# Sequence changes in an antibody Fv against a HEAT repeat protein

The target was a HEAT repeat domain-containing protein from Acutalibacter.

Target sequence: MKGTVKMGKLEKIEKFATKGKVDKLLSFLHDPDRQVCLRAIEALGGFTSQIDVLGALAEMMDDGDVVQRKAAAESFASSEGSYAESVLMHRLEQETDAGVKEAMRESLASIKSHTK

Starting Fv, with each chain numbered sequentially: VH: EVQLQESGPSLVKPSQTLSLTCSVTGDPSSYMYWSWIRKFPGNKLEYMGYIHNNGSTYYHPSLKSRISITRDTSKNQYYLQLNSVTTEDTATYYCASTSGSVWGAGTTVTVSS VL: DIVLTQSPATLSVTPGDSVSLSCRASQSVGYVLHWYQQKSHESPRLLIKYALRRHSGIPSRFSGSGSGTDFTLSINSVETEDFGMYFCQQEYSTNRTFGGGTKLEIK

Predicted structure:
Amino acid sequence: MKGTVKMGKLEKIEKFATKGKVDKLLSFLHDPDRQVCLRAIEALGGFTSQIDVLGALAEMMDDGDVVQRKAAAESFASSEGSYAESVLMHRLEQETDAGVKEAMRESLASIKSHTK
Amino acid sequence: EVQLQESGPSLVKPSQTLSLTCSVTGDPSSYMYWSWIRKFPGNKLEYMGYIHNNGSTYYHPSLKSRISITRDTSKNQYYLQLNSVTTEDTATYYCASTSGSVWGAGTTVTVSS
Amino acid sequence: DIVLTQSPATLSVTPGDSVSLSCRASQSVGYVLHWYQQKSHESPRLLIKYALRRHSGIPSRFSGSGSGTDFTLSINSVETEDFGMYFCQQEYSTNRTFGGGTKLEIK
Repeated sequence: MKGTVKMGKLEKIEKFATKGKVDKLLSFLHDPDRQVCLRAIEALGGFTSQIDVLGALAEMMDDGDVVQRKAAAESFASSEGSYAESVLMHRLEQETDAGVKEAMRESLASIKSHTK
Repeated sequence: EVQLQESGPSLVKPSQTLSLTCSVTGDPSSYMYWSWIRKFPGNKLEYMGYIHNNGSTYYHPSLKSRISITRDTSKNQYYLQLNSVTTEDTATYYCASTSGSVWGAGTTVTVSS
Repeated sequence: DIVLTQSPATLSVTPGDSVSLSCRASQSVGYVLHWYQQKSHESPRLLIKYALRRHSGIPSRFSGSGSGTDFTLSINSVETEDFGMYFCQQEYSTNRTFGGGTKLEIK
């Protein structure tokens, strides 16, 4: 050990988000700590121009819990184009949690405003 | 993570009711919908319907007069009933998460006298 | 119902070949089209969701493209474990339907 400072996972997420290390952020989505996973979802909202990010967020909307699905829907708000719109419209039709549905509607409105 | 396992009879006589059980193990808390799908001889897949965790259902229109999907959330079990079967209902039956990410192993049911 | 027509019905190839499988919808399904693989005696396996998204754990040699009515599953450098059936599925309408399948077999 050469005297390096040990960083917590949340600190690493903030560092990787600042440096644009999307592959590192994506790896945190599989972390067993739910708070770490949730922070990674939120940070990925800054990188929705990348198809792998949109794909990961969509997977979280498919298979995540209520909190994760809501965060993924909110992170979708910065995306644009017919792909993001199609995914979010489909998920909204199947979603039953009122808070998640509201987040999806808000993000869908944002996506539509960006898409012409 | 979850695992799904179908169970029920492998042989059913025409005009009887086919009853199958999907048993879910692991942590199902993130899954909202559970689907039944069948594969006919000749590799044709048919989406039969789903049940949401809140009890609401969807049934394919071609089956709507004969199908019932129900659940027992305390047992993490989901049930398929298909009334008045004919030889045309011979198939391998699968349960799956509606997202398609997790499937059971399937159970083959033959409808024959 | 939305009809999905897959072509070809059978595709015979040598390992190492790159192939494309077609799925055509009778009306637009946007991007709400998924691809499954099913090998003999196995359950279906999700490969691609929402036309473009490779599912977690699926090898990078699989990719999806297309939107609306015309969709393609591409396999770059087919491996021996890739032989089997491939199905497309739409969830755009509540009446979810599958395509008739493409059999990928060894030449």

All structures here were modelled, so every effect on binding is a prediction and not a measurement.

## Heavy Y31R/light H55M

Heavy Y31R/light H55M was predicted to strengthen binding. In CDR-H1, Tyr31 had only grazed target Asp63. Arg31 formed a salt bridge with target Glu95, hydrogen-bonded to the Met61 backbone and lay against Arg69, despite the nearby positive charges of Arg69 and Arg91. In CDR-L2, Met55 lost the faint contact His55 had with target Glu59.

Elsewhere, light Arg96 gained a salt bridge with target Glu93, while heavy His52 lost its hydrogen bond to target Thr96. Neither change could be credited alone, and both were carried forward in the best design so far.

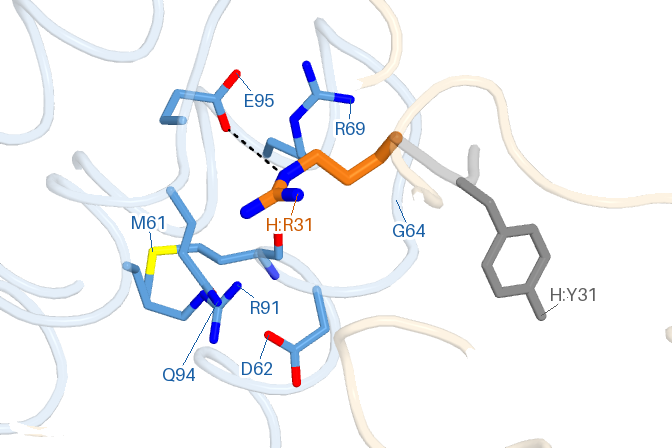
Heavy Y31R, with the old side chain gray, the new one orange and target residues including Met61, Arg69 and Glu95 blue. The close-ups each come from a single predicted structure, whose polar contacts are dashed; a bond that most other predictions lack is treated as absent in the text.

## Light R96Y

Light R96Y left computed binding about the same and was not kept. This CDR-L3 position traded its salt bridge with target Glu93 for a hydrogen bond to Gln94, and light Thr94 came away from Glu93. One polar contact may have compensated for the other.

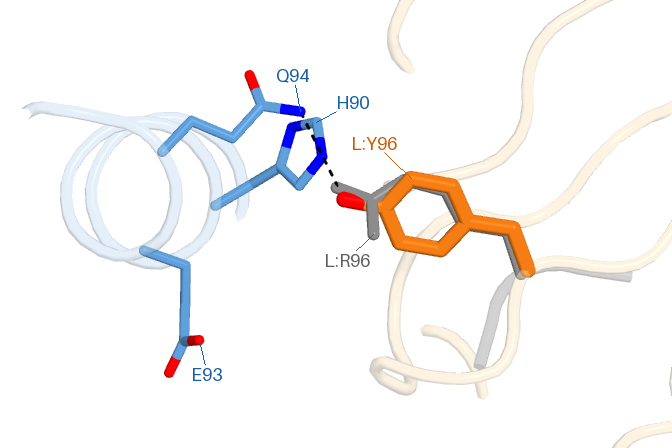
Light R96Y beside target His90, Glu93 and Gln94.

## Heavy N53E/light L52R

The heavy N53E/light L52R mutant ranked lower than the best design so far. Heavy position 53, in CDR-H2, had no stable target contact with either side chain. In CDR-L2, Leu52 had rested on target Ile51 and Tyr83, whereas Arg52 kept only Ile51. A charged group plausibly suited this hydrophobic patch less well, though the change was not tested alone.

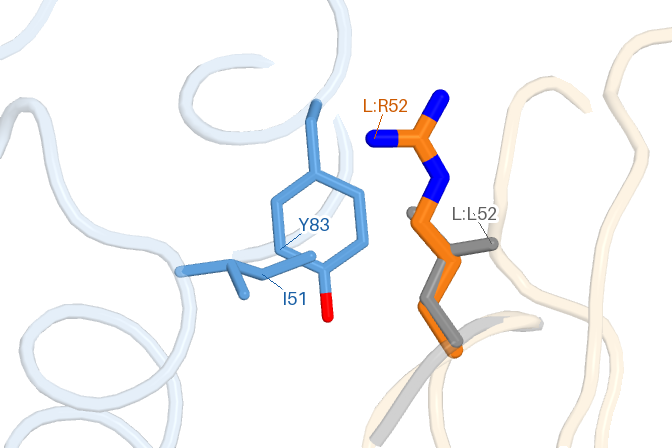
Light L52R with target Ile51 and Tyr83.

## Heavy R31S

The predicted effect of heavy R31S was neutral. Serine gave up all of the arginine's contacts, including those with target Met61 and Glu95, and the salt bridge from light Arg96 to target Glu93 also disappeared. These interactions apparently added little net benefit, perhaps because desolvation and nearby like charges offset them. Heavy Arg31 stayed in place.

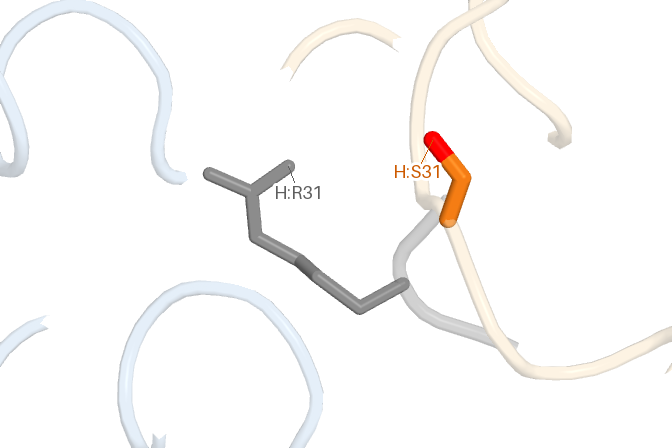
Heavy R31S, with the old binder laid onto the new pose and no target residue near enough to draw.

## Light R53Y

Light R53Y was predicted to boost binding greatly. In the best design so far, this CDR-L2 arginine had contacted only target Gly55. Tyrosine lay across target Asp52, Gly55 and Glu59 and hydrogen-bonded to Glu59. Glycine leaves an open patch on a helix, which a flat ring probably covered better than a flexible arginine, even with acidic residues around it.

The heavy chain adjusted too: Arg31 formed a salt bridge with target Asp63, Met32 met target Arg69, and His52 regained its bond to target Thr96. Light Val32 lost contact with target Ser86, as did light Thr94 and Arg96 with target Glu93. This mutant became the best design so far.

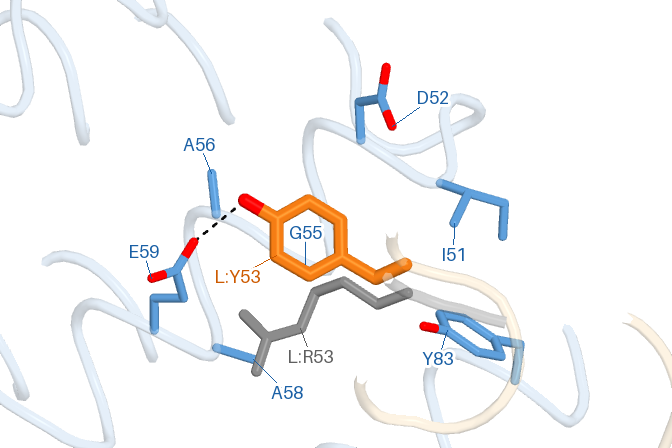
Light R53Y among target residues including Asp52, Gly55 and Glu59.

## Light L52F

With light L52F, computed binding went down sharply. Phenylalanine touched target Ile51 and Tyr83 just as leucine had, and light Tyr31 and Tyr50 even gained hydrogen bonds to target Ser82 and Asp62, respectively. The contacts did not explain the drop, although a rigid ring may have fitted the site less comfortably.

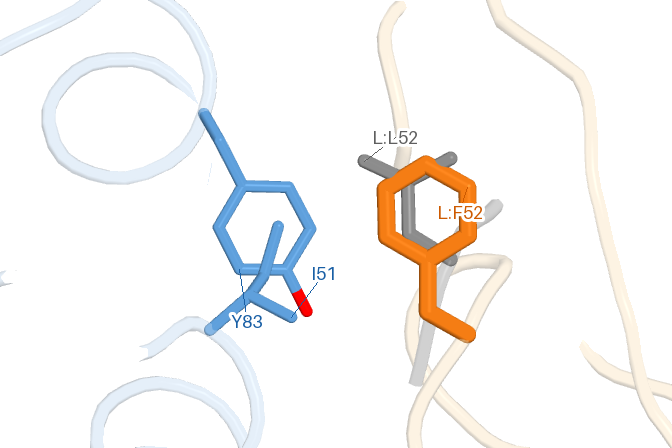
Light L52F next to target Ile51 and Tyr83.

## Heavy S30N/light Y31N

Heavy S30N/light Y31N ranked far lower. In CDR-H1, Asn30 kept serine's hydrogen bond to the target Asp63 backbone and its contact with Gly64, and also reached Asp65. In CDR-L1, Tyr31 had covered target Ser82, Tyr83 and Ser86, but Asn31 missed Ser82. Light Tyr50 also lost its backbone hydrogen bond with target Tyr83. Removing the broad ring was a plausible cause, but the two changes were not separated.

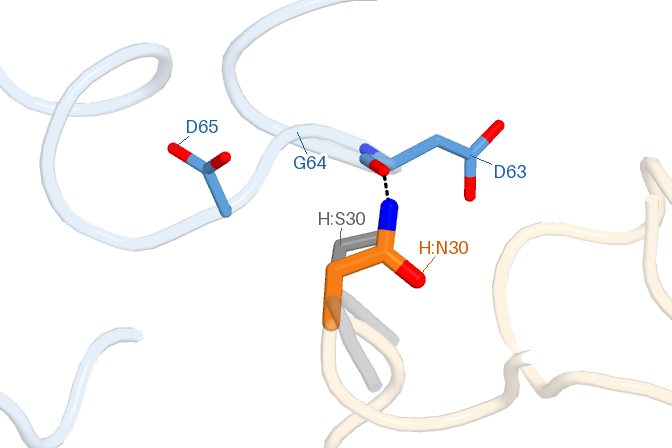
Heavy S30N with target Asp63, Gly64 and Asp65.

## Heavy S30P/M32N

Computed binding held steady with heavy S30P/M32N, and the pair was not adopted. Pro30 lost the hydrogen bond to the target Asp63 backbone but nestled against Asp63, Gly64 and Asp65. Met32 had leaned on target Arg69 and Glu95, while Asn32 only skimmed Arg69. Several other heavy-chain contacts faded, possibly balanced by the proline's packing and a new hydrogen bond from light Tyr50 to target Asp62.

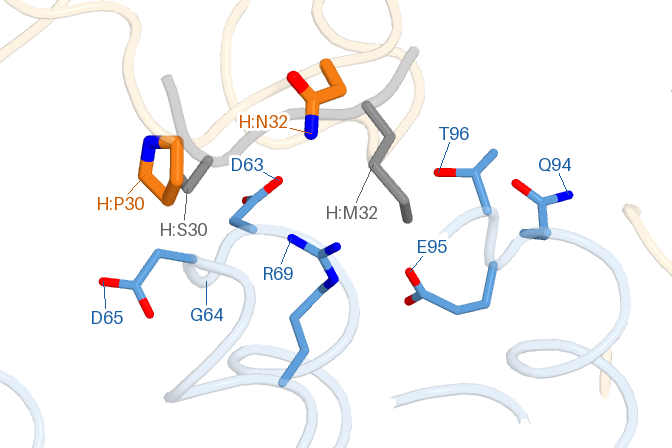
Heavy S30P/M32N near target residues including Asp63, Gly64, Asp65, Arg69 and Glu95.

## Light Y50K/T94K

Light Y50K/T94K was predicted to weaken binding. In CDR-L2, Lys50 preserved tyrosine's packing against target Tyr83, Val87 and His90 and the backbone bond with Tyr83, but not the hydrogen bond to His90. Position 94 in CDR-L3 hardly reached target Glu93 before or after. The missing bond or the added positive charge could have been responsible.

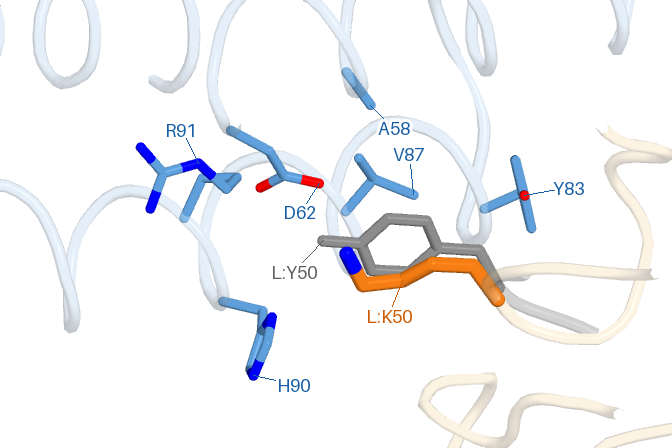
Light Y50K among target residues including Tyr83, Val87 and His90.

## Heavy H52Y/light Y50V

Heavy H52Y/light Y50V had a negative predicted effect. In CDR-H2, Tyr52 still touched target Thr96 but lacked histidine's hydrogen bond to it. Light Val50 retained target Tyr83 and Val87 but fell short of His90, and heavy Ser101 lost its bond to target Asp63. With losses on both chains, neither change could be singled out.

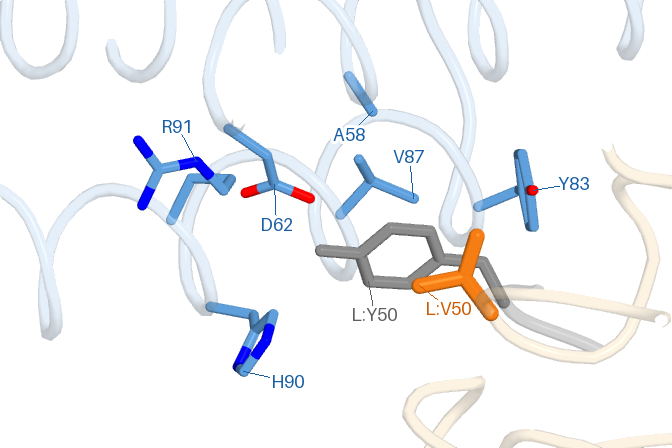
Light Y50V with target residues including Tyr83, Val87 and His90.

## Light Y50G

On its own, light Y50G ranked far lower. The mutant could not be placed reliably on the target, so its contacts were unknown. Glycine removed the entire side chain that had spanned target Tyr83, Val87 and His90, and it may also have loosened the loop. This suggested that light Tyr50 served as an anchor.

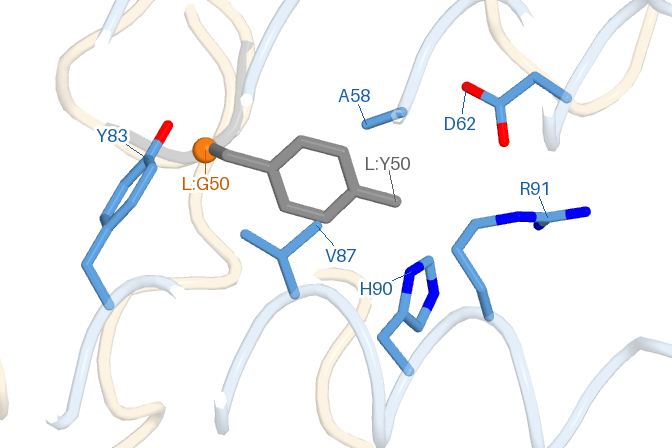
Light Y50G laid onto the earlier design's pose, near target Tyr83, Val87 and His90.

## Heavy S30T/light L52I

Heavy S30T/light L52I was predicted to diminish binding. Heavy Thr30 made no lasting contact where serine had held the target Asp63 backbone and Gly64. Light Ile52 met target Ile51 and Tyr83, as leucine had. Both replacements branch close to the backbone, which may have restricted their fit despite the conservative chemistry.

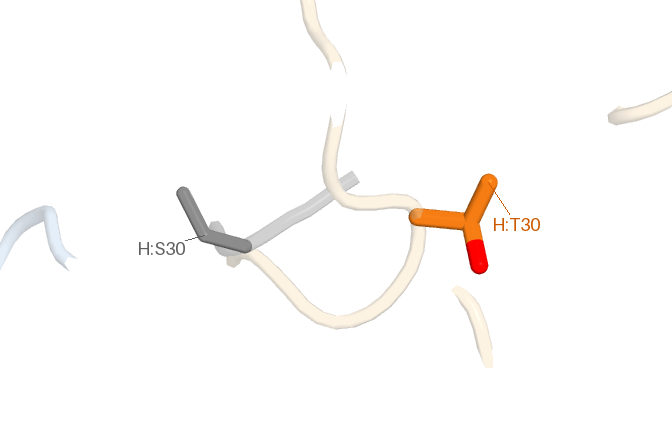
Heavy S30T, with the old binder overlaid on the new pose and no target residue within drawing range.

## Light Y53F

Computed binding went down with light Y53F. The ring still covered target Asp52, Gly55 and Glu59, but the hydrogen bond to Glu59 was gone. Because only a hydroxyl had been removed, this was good evidence that the bond contributed to tyrosine's predicted advantage.

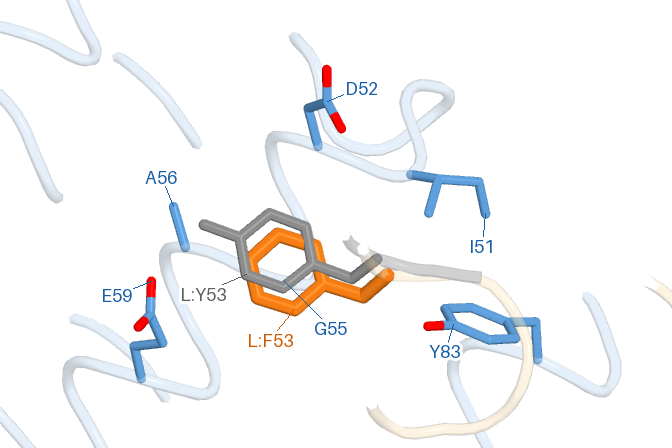
Light Y53F beside target residues including Asp52, Gly55 and Glu59.

## Heavy R31K/S101E

For heavy R31K/S101E, the predicted effect was negative. Lys31 preserved arginine's salt bridge with target Asp63. In CDR-H3, Ser101 had hydrogen-bonded to that same aspartate, whereas Glu101 brought a negative charge close to target Asp62. Repulsion was a likely contributor, alongside lost hydrogen bonds from heavy Tyr33 and His52 to target Gln94 and Thr96.

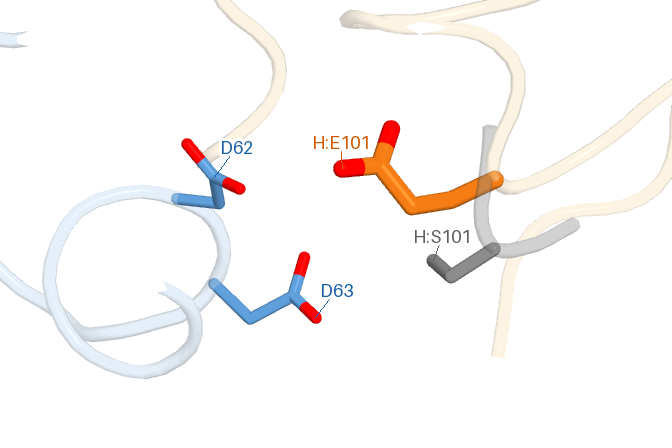
Heavy S101E with target Asp62 and Asp63.

## Heavy S99N/light Y53M

Heavy S99N/light Y53M was predicted to weaken binding severely. Ser99 in CDR-H3 had touched target Asp62 and hydrogen-bonded to Asp63, but Asn99 only brushed them. Light Met53 kept target Gly55 while losing Asp52 and Glu59. Heavy Ser30 and Arg31 also lost their bonds to target Asp63, so the drop may have reflected damage to two patches at once.

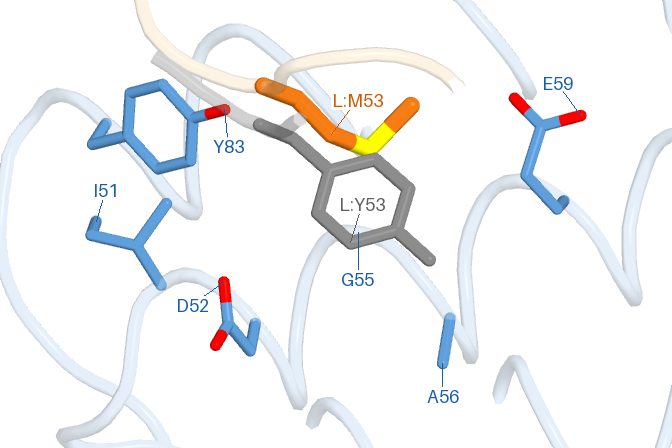
Light Y53M near target residues including Asp52, Gly55 and Glu59.

## Light L52Y

Light L52Y ranked lower than the best design so far. Tyrosine kept leucine's contacts with target Ile51 and Tyr83, but neighbouring light Tyr53 lost its contact with target Asp52 and its bond to Glu59. Light Tyr31 also slipped off target Ser86. The larger side chain seemed to fit at its neighbours' expense.

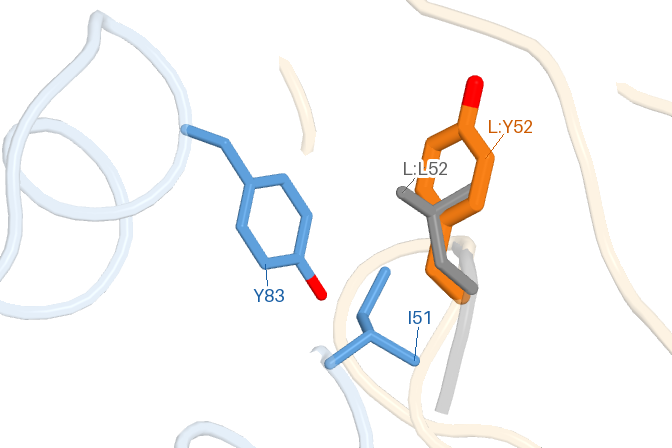
Light L52Y alongside target Ile51 and Tyr83.

## Light Y31N/E91N

Computed binding went down steeply with light Y31N/E91N. Asn31 retained target Tyr83 but lost Ser82 and Ser86. In CDR-L3, Glu91 had rested against target His90 and made a backbone hydrogen bond with it, while Asn91 scarcely reached it. Both mutants containing light Y31N ranked far lower, which pointed to a need for the ring, although each carried a second change.

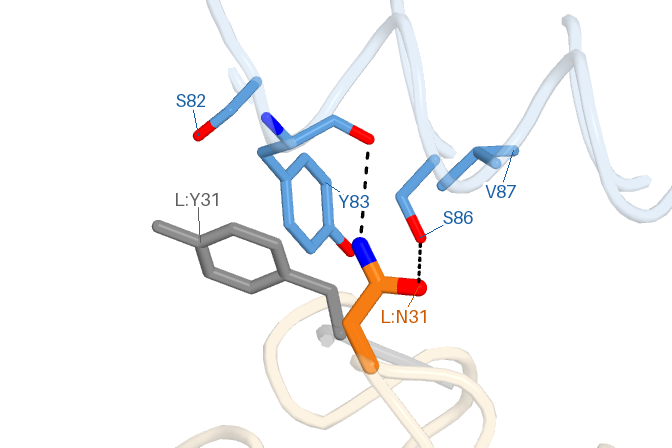
Light Y31N with target Ser82, Tyr83, Ser86 and Val87.

## Heavy Y31R/light R53Y/light H55M

The best design overall carried heavy Y31R/light R53Y/light H55M. It ranked far higher than the starting Fv, and its interface was modelled with confidence.

Final Fv: VH: EVQLQESGPSLVKPSQTLSLTCSVTGDPSSRMYWSWIRKFPGNKLEYMGYIHNNGSTYYHPSLKSRISITRDTSKNQYYLQLNSVTTEDTATYYCASTSGSVWGAGTTVTVSS VL: DIVLTQSPATLSVTPGDSVSLSCRASQSVGYVLHWYQQKSHESPRLLIKYALYRMSGIPSRFSGSGSGTDFTLSINSVETEDFGMYFCQQEYSTNRTFGGGTKLEIK

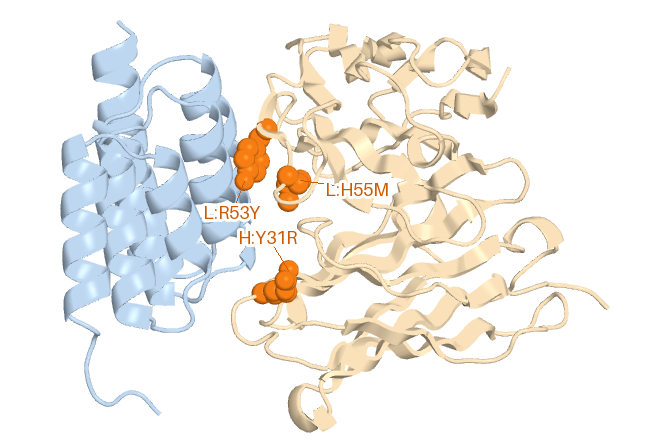
The whole final complex, with the target pale blue, the binder pale orange and side chains that differ from the start as orange spheres.

## What the predictions favored

On the target's helices, the predictions favored light-chain tyrosines. Light Tyr53 gave the clearest gain, laying its ring over target Gly55 and offering its hydroxyl to Glu59. Light Tyr50 similarly combined packing on target Tyr83 and Val87 with a bond to His90, and light Tyr31 covered target Ser82, Tyr83 and Ser86. Light position 52, facing target Ile51 and Tyr83, did best as leucine.

Around the target's acidic Asp62 and Asp63, the favored design used small hydrogen-bond donors, heavy Ser30, Ser99 and Ser101, with salt bridges from heavy Arg31 and light Lys49. Heavy Tyr33 and His52 held target Gln94 and Thr96. Heavy positions 30 to 32 and light position 96 tolerated some substitutions, so not every modelled contact appeared essential.

The predictions argued against aromatic rings at light position 52, removing the side chain of light Tyr50, and dropping the hydroxyl of light Tyr53. Less directly, paired changes cautioned against shrinking light Tyr31, enlarging heavy Ser99, or placing a negative charge beside target Asp62.